This site on the small subunit of bacterial carbon-monoxide dehydrogenase posed a mixed chemical problem: a binder had to cover prolines and aliphatic side chains while accommodating the glutamates and exposed loop backbone beside them.

Target sequence: MCDKHNGNCFEYVDSGMPRVPLSCIVNGEKINTTVDPTMTLLQFLTTGLKLFGTKEGCGEGECGACTIIMNGKTVNSCIVLAVEAEGADILTVEGLGKGNELSILQQEFIRHDALQCGFCTPGMLMSARELLDRNPDPSEEEIKEALAGNFCRCTGYFPIIEAVKAAAKREREELK

The starting minibinder, two helices joined by a loop, had this sequence: PLPEIKRVIREEEERFERIFRRVVRLFEAIGEITEELVRRFHRRLYEMMLRRIRRKIRRILRRQ

Structure prediction before any mutation:
């Protein structure tokens, strides 16, 4: 059960099964560890690596709060097993900036008031990052389609769409 | 949309079969394998596979 008043919605219960090795890259850092083979990728990132930026909303893949980028594609980390990340390159919201600096995308989310309760925001940022990586000048319809897997009741989609448009423009201007 | 749905189901079944084989081989290699362990892991995998298939089917149907 998720308890929003106490912050984190993640509950992991050790299965008691033999742990299996996992080697991957997370936000540019090599990870070599063992994991419970029933552990989700979300549980691995939060409970295992203490990367708490990724949120669990529904636990069923419906709301997209758990969205991260694995091997350049968005995945719902709550319905992906940690063992599936073997050899993978994973990017979470913590990895979007450089050091203590926010990325252009994060800056534009702030500027457009696209950050309300913060529960849906990490997933939205990841979906937007994947879109801008493959399409530096997306149409509004392309932005809506990329965000279709991310449900938001707190912020509303209009500020998020505007933030993505502004971030795309700034990124294009930095390239040439 | 039926051919794309069938393809999604087949692809996910193949992915989870590969995960199952990989992990069971690891259990064998460390001498920890039991019928109960395999059954528990298979049940967990099956539950996860169904969630992923349902998610992908919903996205296909939304585009119709």
């Amino acid at each position: 059960m998720c308890d929003k008043h106490n912050g984190n919605c993640f509950e992991y219960v050790d299965s008691g099964m033999p742990r299996v090795p996992l080697s991957c890259i997370v936000n540019g850092e090599k990870i070599n560890t063992t994991v419970d083979p029933t552990m989700t990728l979300l549980q691995f990132l939060t409970t295992g690596l203490k990367l708490f930026g990724t949120k669990e909303g529904c636990g069923e893949g419906e709301c997209g709060a758990c969205t991260i980028i694995m091997n350049g594609k968005t995945v719902n980390s709550c319905i992906v097993l940690a063992v599936e990340a073997e050899g993978a390159d994973i990017l979470t919201v913590e990895g979007l900036g450089k050091g203590n600096e926010l990325s252009i995308l994060q800056q534009e989310f702030i500027r457009h008031d696209a950050l309300q309760c913060g529960f849906c925001t990490p997933g939205m940022l990841m979906s937007a990052r994947e879109l801008l990586d493959r399409n530096p000048d997306p149409s509004e319809e392309e932005i809506k389609e990329a965000l279709a897997g991310n449900f938001c009741r707190c912020t509303g989609y209009f500020p998020i769409i505007e933030a993505v448009k502004a971030a795309a423009k700034r990124e294009r201007e930095e390239l040439k | 949309p039926l051919p794309e749905i069938k393809r999604v189901i087949r692809e996910e079944e193949e992915r989870f079969e590969r995960i199952f084989r990989r992990v069971v081989r690891l259990f064998e290699a460390i001498g920890e394998i039991t019928e109960e362990l395999v059954r528990r892991f298979h049940r967990r995998l099956y539950e996860m596979m169904l969630r992923r298939i349902r998610r992908k089917i919903r996205r296909i149907l939304r585009r119709q």

All structures and outcomes described here came from computational predictions of the interface, not from measurements.

## Candidate 1: F27L

F27L was predicted to be tolerated. On the binder's first helix, Phe27 had rested against the target's Pro18 and Pro37, whereas leucine touched Pro18 and Val20. One hydrophobic contact apparently stood in for another, and the starting design was kept.

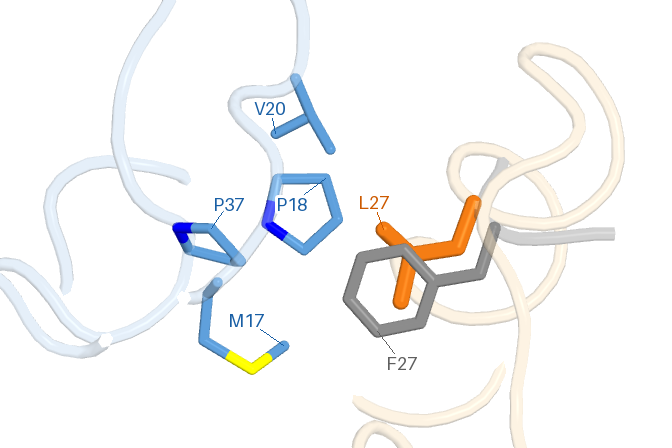
F27L, with the old side chain gray, the new one orange, and target residues Met17, Pro18, Val20 and Pro37 blue. Only one of the repeated predictions is pictured each time, with dashes for its possible hydrogen bonds; a bond that most other predictions lack is treated as absent in the text.

## Candidate 2: E32Q and R54D

Together, E32Q and R54D left predicted binding about the same and were not retained. In the binder's loop, Gln32 lay against the target's Pro18 as glutamate had. On the second helix, Asp54 gave up arginine's salt bridge to target Glu60, which suggested that this bridge was dispensable or compensated elsewhere.

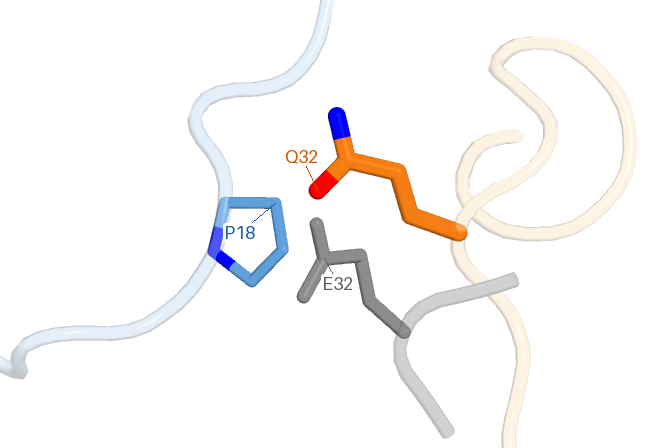
E32Q beside the target's Pro18.

## Candidate 3: R63Y

R63Y was predicted to be neutral and was set aside. Neither arginine nor tyrosine made a lasting target contact from this end of the second helix, so there was probably little to lose.

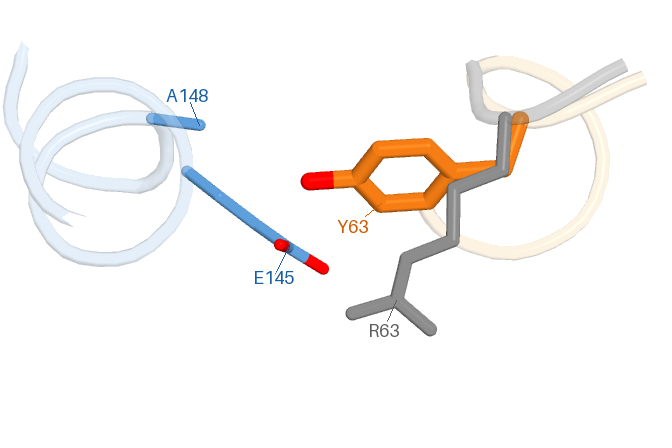
R63Y with target residues Glu145 and Ala148.

## Candidate 4: R55K and R58M

Predicted binding hardly moved with R55K and R58M, so neither was kept. Lys55 preserved arginine's packing against the target's Gly61 and Ile79, but not its hydrogen bonds to the Gly61 backbone and Asn76. Met58 lost the salt bridge to target Glu62. The binder's Arg54 picked up that glutamate, perhaps cushioning the loss.

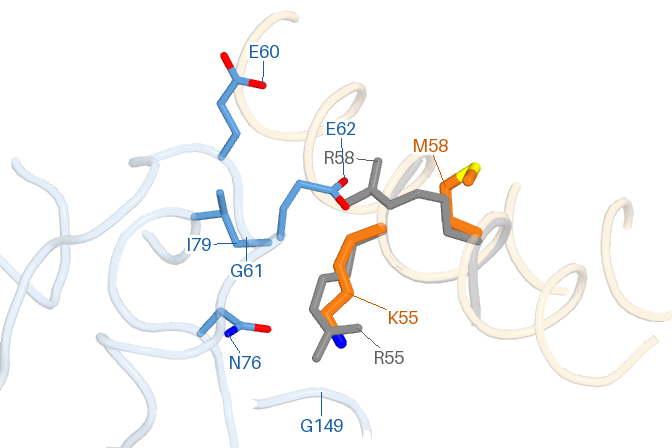
R55K and R58M with target residues Gly61, Glu62, Asn76 and Ile79.

## Candidate 5: E32M and R44Q

The candidate carrying E32M and R44Q was predicted to bind more weakly than the start. Met32 still touched the target's Pro18. On the second helix, Gln44 stayed against target Thr38 but lacked arginine's hydrogen bond to its backbone. That bond had also vanished in candidate 2 without penalty, so its loss was at most a partial explanation.

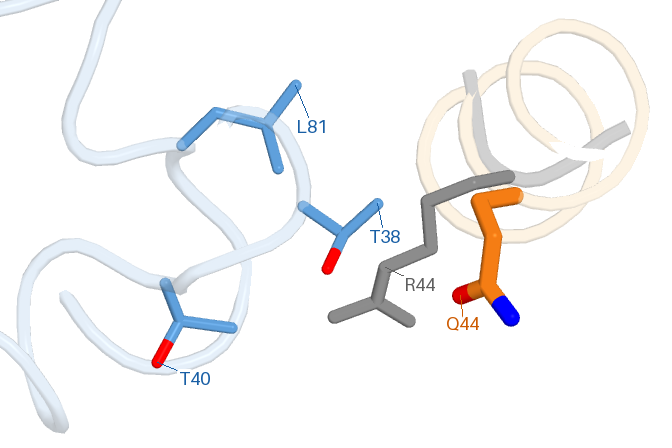
R44Q with the target's Thr38, Thr40 and Leu81.

## Candidate 6: R44Q and M48Q

Paired with M48Q, R44Q was predicted to be tolerated, leaving the start in place. Gln44 again lacked the backbone bond, though it touched the target's Met17 as well as Thr38. A helical turn along, Gln48 traded methionine's packing against target Ile79 for a hydrogen bond to its backbone, while staying against Leu81. This new bond may have offset the losses, which included the salt bridge from binder Arg52 to target Glu84.

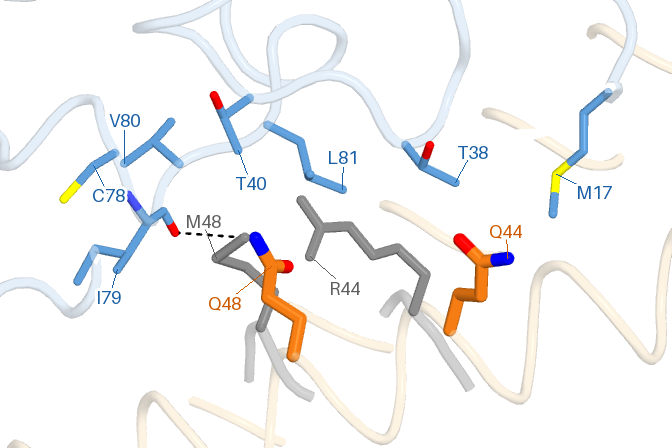
M48Q and R44Q with target residues Met17, Thr38, Ile79 and Leu81.

## Candidate 7: V23L and R44A

V23L with R44A was predicted to be damaging. Val23, on the first helix, had only grazed the target's Val20 and Pro37, and the longer leucine settled against Val20. Ala44 still touched target Thr38 but could not hydrogen-bond to its backbone. Trimming the arginine was a plausible cause, although the leucine could also have contributed.

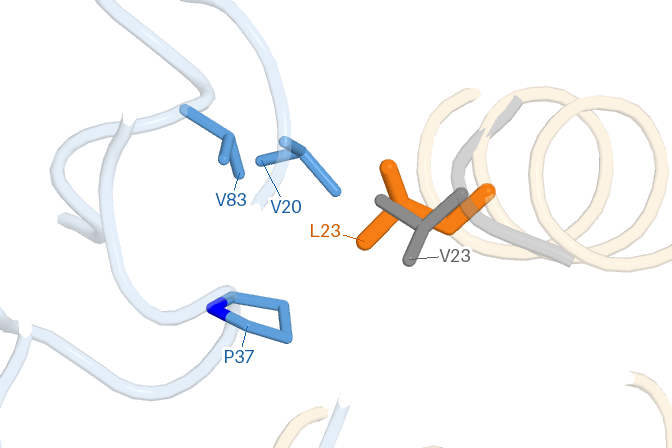
V23L with the target's Val20, Pro37 and Val83.

## Candidate 8: F41V and R59S

With F41V and R59S, the design was predicted to bind far more weakly. No reliable bound arrangement emerged, so only the old contacts could be read. On the second helix, Phe41 had covered the target's Met17 and Pro37, while Arg59 merely brushed target Glu145, Ala148 and Gly149. Losing the large aromatic surface seemed the likelier cause, but neither substitution was tried alone.

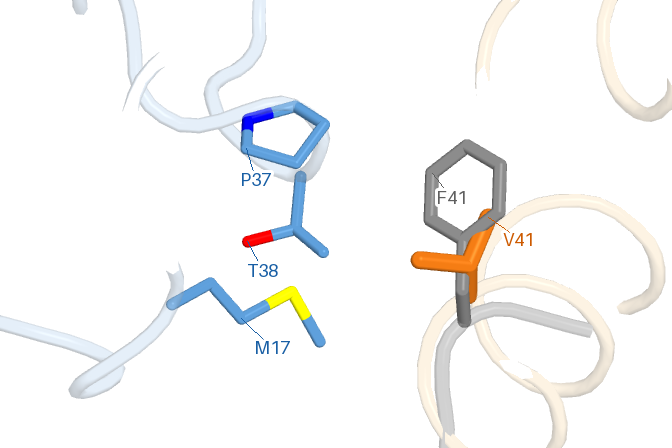
F41V with target residues Met17, Pro37 and Thr38.

## Candidate 9: R15H

R15H was predicted to be advantageous and gave a new best design so far. Arg15, on the first helix, had held no consistent contact, whereas histidine lay against the target's Glu84 and hydrogen-bonded to it. The binder's neighboring Phe16 also came against Glu84. The compact ring probably presented a donor to the carboxylate more steadily than the flexible arginine had.

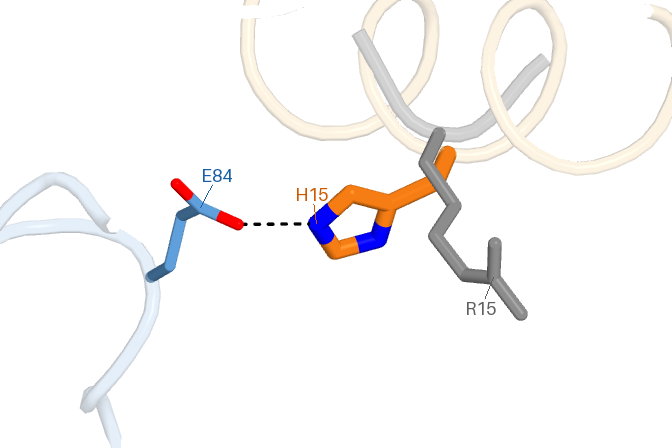
R15H beside the target's Glu84.

## Candidate 10: E32D and L37N

Adding E32D and L37N to the His15 design made it bind more tightly in the prediction, and both were carried forward. Asp32 stayed against the target's Pro18. Early in the second helix, Asn37 kept leucine's contact with target Met17 but lost Pro18. These local changes did not explain the gain, though the binder's Arg44 and Leu45 now reached target Leu81, hinting at a better seated helix.

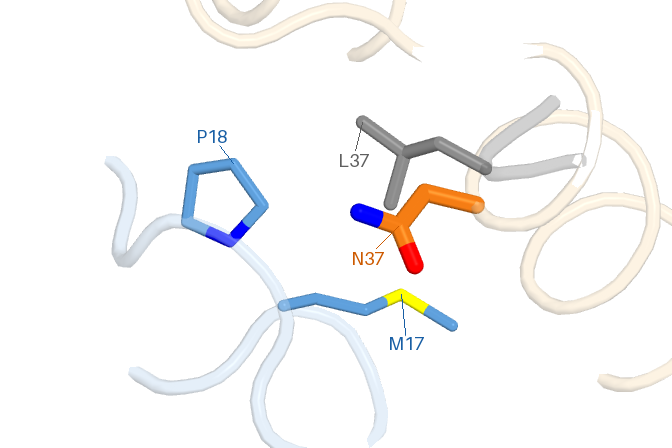
L37N with target residues Met17 and Pro18.

## Candidate 11: M48Y and R52I

M48Y and R52I were predicted to be severely damaging to the best design so far. Tyr48 kept methionine's packing and added hydrogen bonds to the target backbone at Cys78, Ile79 and Val80. Ile52 still touched target Ile79, but lost arginine's bond to that backbone, its contact with Val80 and its salt bridge to Glu84. The binder's Arg44 also lost its backbone bond. Removing Arg52, accommodating a bulky ring, or both could have outweighed the new bonds.

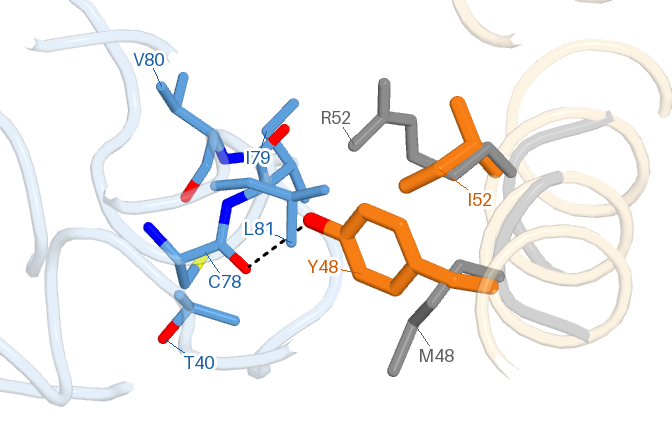
M48Y and R52I, with the old binder laid onto the new pose, beside target residues Cys78, Ile79, Val80 and Leu81.

## Candidate 12: F27L and D32E

The combination of F27L and D32E was predicted to bind more tightly and was adopted. Leu27 held the target's Pro18 and Val20 but released Pro37, which binder Val23 took up. The restored Glu32 remained on Pro18, joined by binder Asn37, while binder Phe41 exchanged target Met17 for Val83. Since F27L alone had been neutral, the benefit may have depended on the glutamate or on the intervening substitutions.

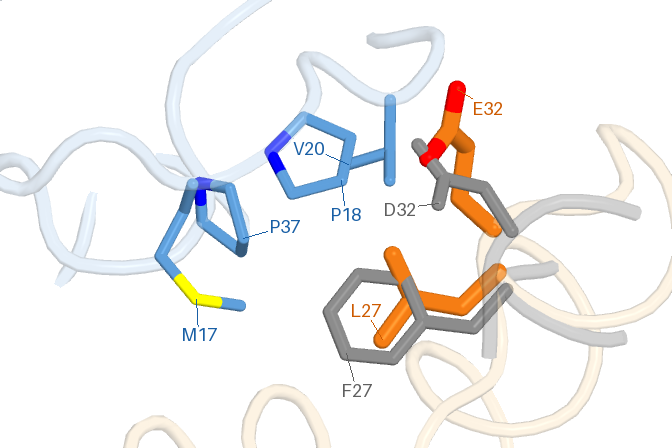
F27L and D32E with the target's Met17, Pro18, Val20 and Pro37.

## Candidate 13: R52Y

The R52Y candidate was predicted to bind much more weakly and was dropped. Tyrosine kept the packing against target Ile79 but replaced neither the hydrogen bond to its backbone nor the salt bridge to Glu84. This single substitution showed that Arg52 mattered in the model. Because candidate 6 had tolerated losing the bridge, the arginine's value probably lay in its combination of shape, hydrogen bonding and charge.

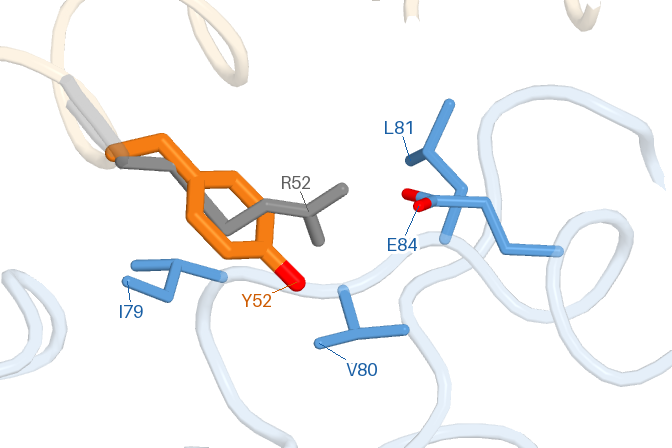
R52Y with target residues Ile79, Val80, Leu81 and Glu84.

## Candidate 14: I19T

I19T was predicted to be advantageous and was retained. Ile19, on the first helix, had pressed against the target's Glu84, which threonine scarcely reached. The binder's His15 and Leu45 gained packing against that glutamate as Phe16 lost it, and Leu45 regained target Leu81. Withdrawing a bulky hydrophobic group from the carboxylate may have let these neighbors fit better.

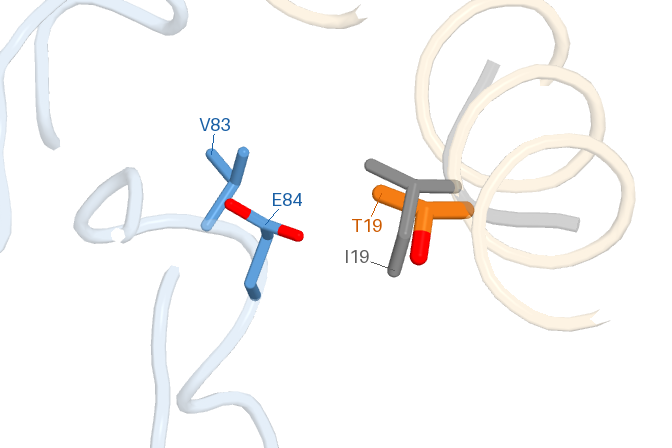
I19T with the target's Val83 and Glu84.

## Candidate 15: R22K and V23L

Weaker binding was predicted for R22K with V23L, and neither was kept. Arg22 had hydrogen-bonded to the backbone of target Val83 and lain against Glu86, but lysine only skimmed Glu86. Leu23 exchanged valine's contact with Val83 for target Val20 and Pro37, while binder Leu26 lost Val20 and Pro21. Either the missing backbone bond or crowding by the leucine could have been responsible.

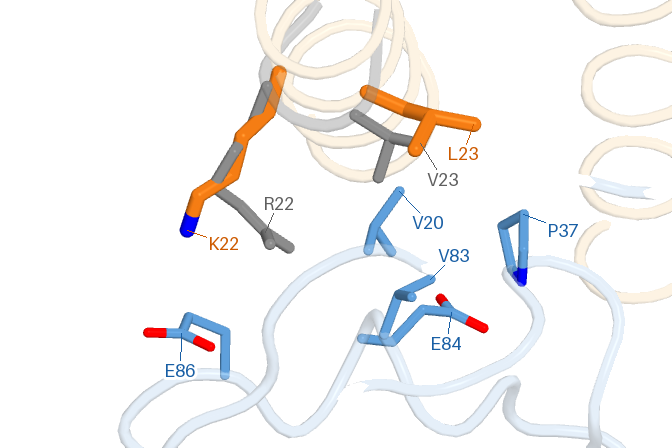
V23L and R22K with target residues Val20, Pro37, Val83 and Glu86.

## Candidate 16: I33A and R55T

With I33A and R55T, the candidate was predicted to bind more tightly than the best design so far, and both were kept. Loop position 33 made no persistent target contact before or after. Thr55 gave up arginine's hydrogen bonds to the target's Gly61 backbone and Asn76, leaving only glancing contacts. The contacts did not account for the improvement.

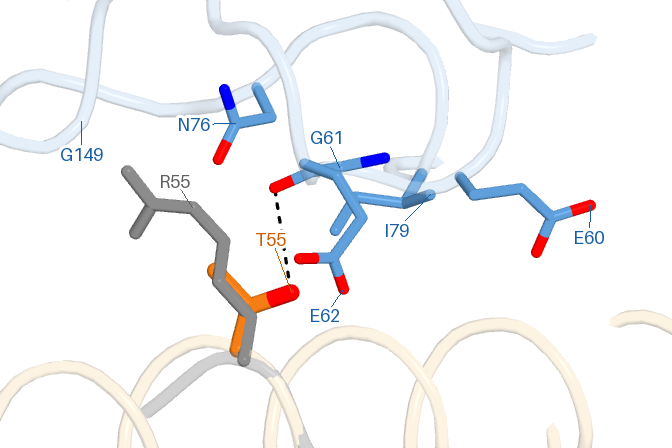
R55T with the target's Glu60, Gly61, Glu62, Asn76 and Ile79.

## The resulting design

Candidate 16 was the best overall and was predicted to bind far more tightly than the start, with a confidently modelled interface. It carried R15H, I19T, F27L, I33A, L37N and R55T.

Final sequence: PLPEIKRVIREEEEHFERTFRRVVRLLEAIGEATEENVRRFHRRLYEMMLRRIRTKIRRILRRQ

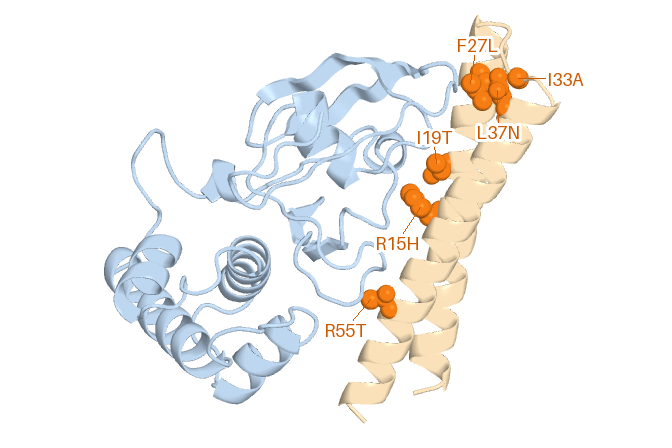
The final complex, with the target pale blue, the binder pale orange, and side chains that differ from the start as orange spheres.

The predictions favored a hydrophobic center bordered by hydrogen-bond donors and positive charges. The binder's Val23, Leu26, Leu27 and aromatic Phe41 covered the target's prolines and valines, while Leu45 and Met48 covered the patch at Ile79 and Leu81. Arginines at binder positions 22, 44 and 52 reached the target backbone, with the clearest evidence for Arg52. Near target Glu84, histidine was preferred at 15 and the small, polar threonine at 19.

Binder arginines 51, 54, 58, 59 and 63 paired with the target's Glu60, Glu62 and Glu145, although 54, 58 and 63 had been replaceable in the starting design, and position 55 did not need arginine. Above all, the predictions argued against a hydrophobic or aromatic replacement for Arg52. On the weaker evidence of paired substitutions, they also discouraged shrinking Phe41, or placing lysine at 22, leucine at 23, alanine at 44 or tyrosine at 48.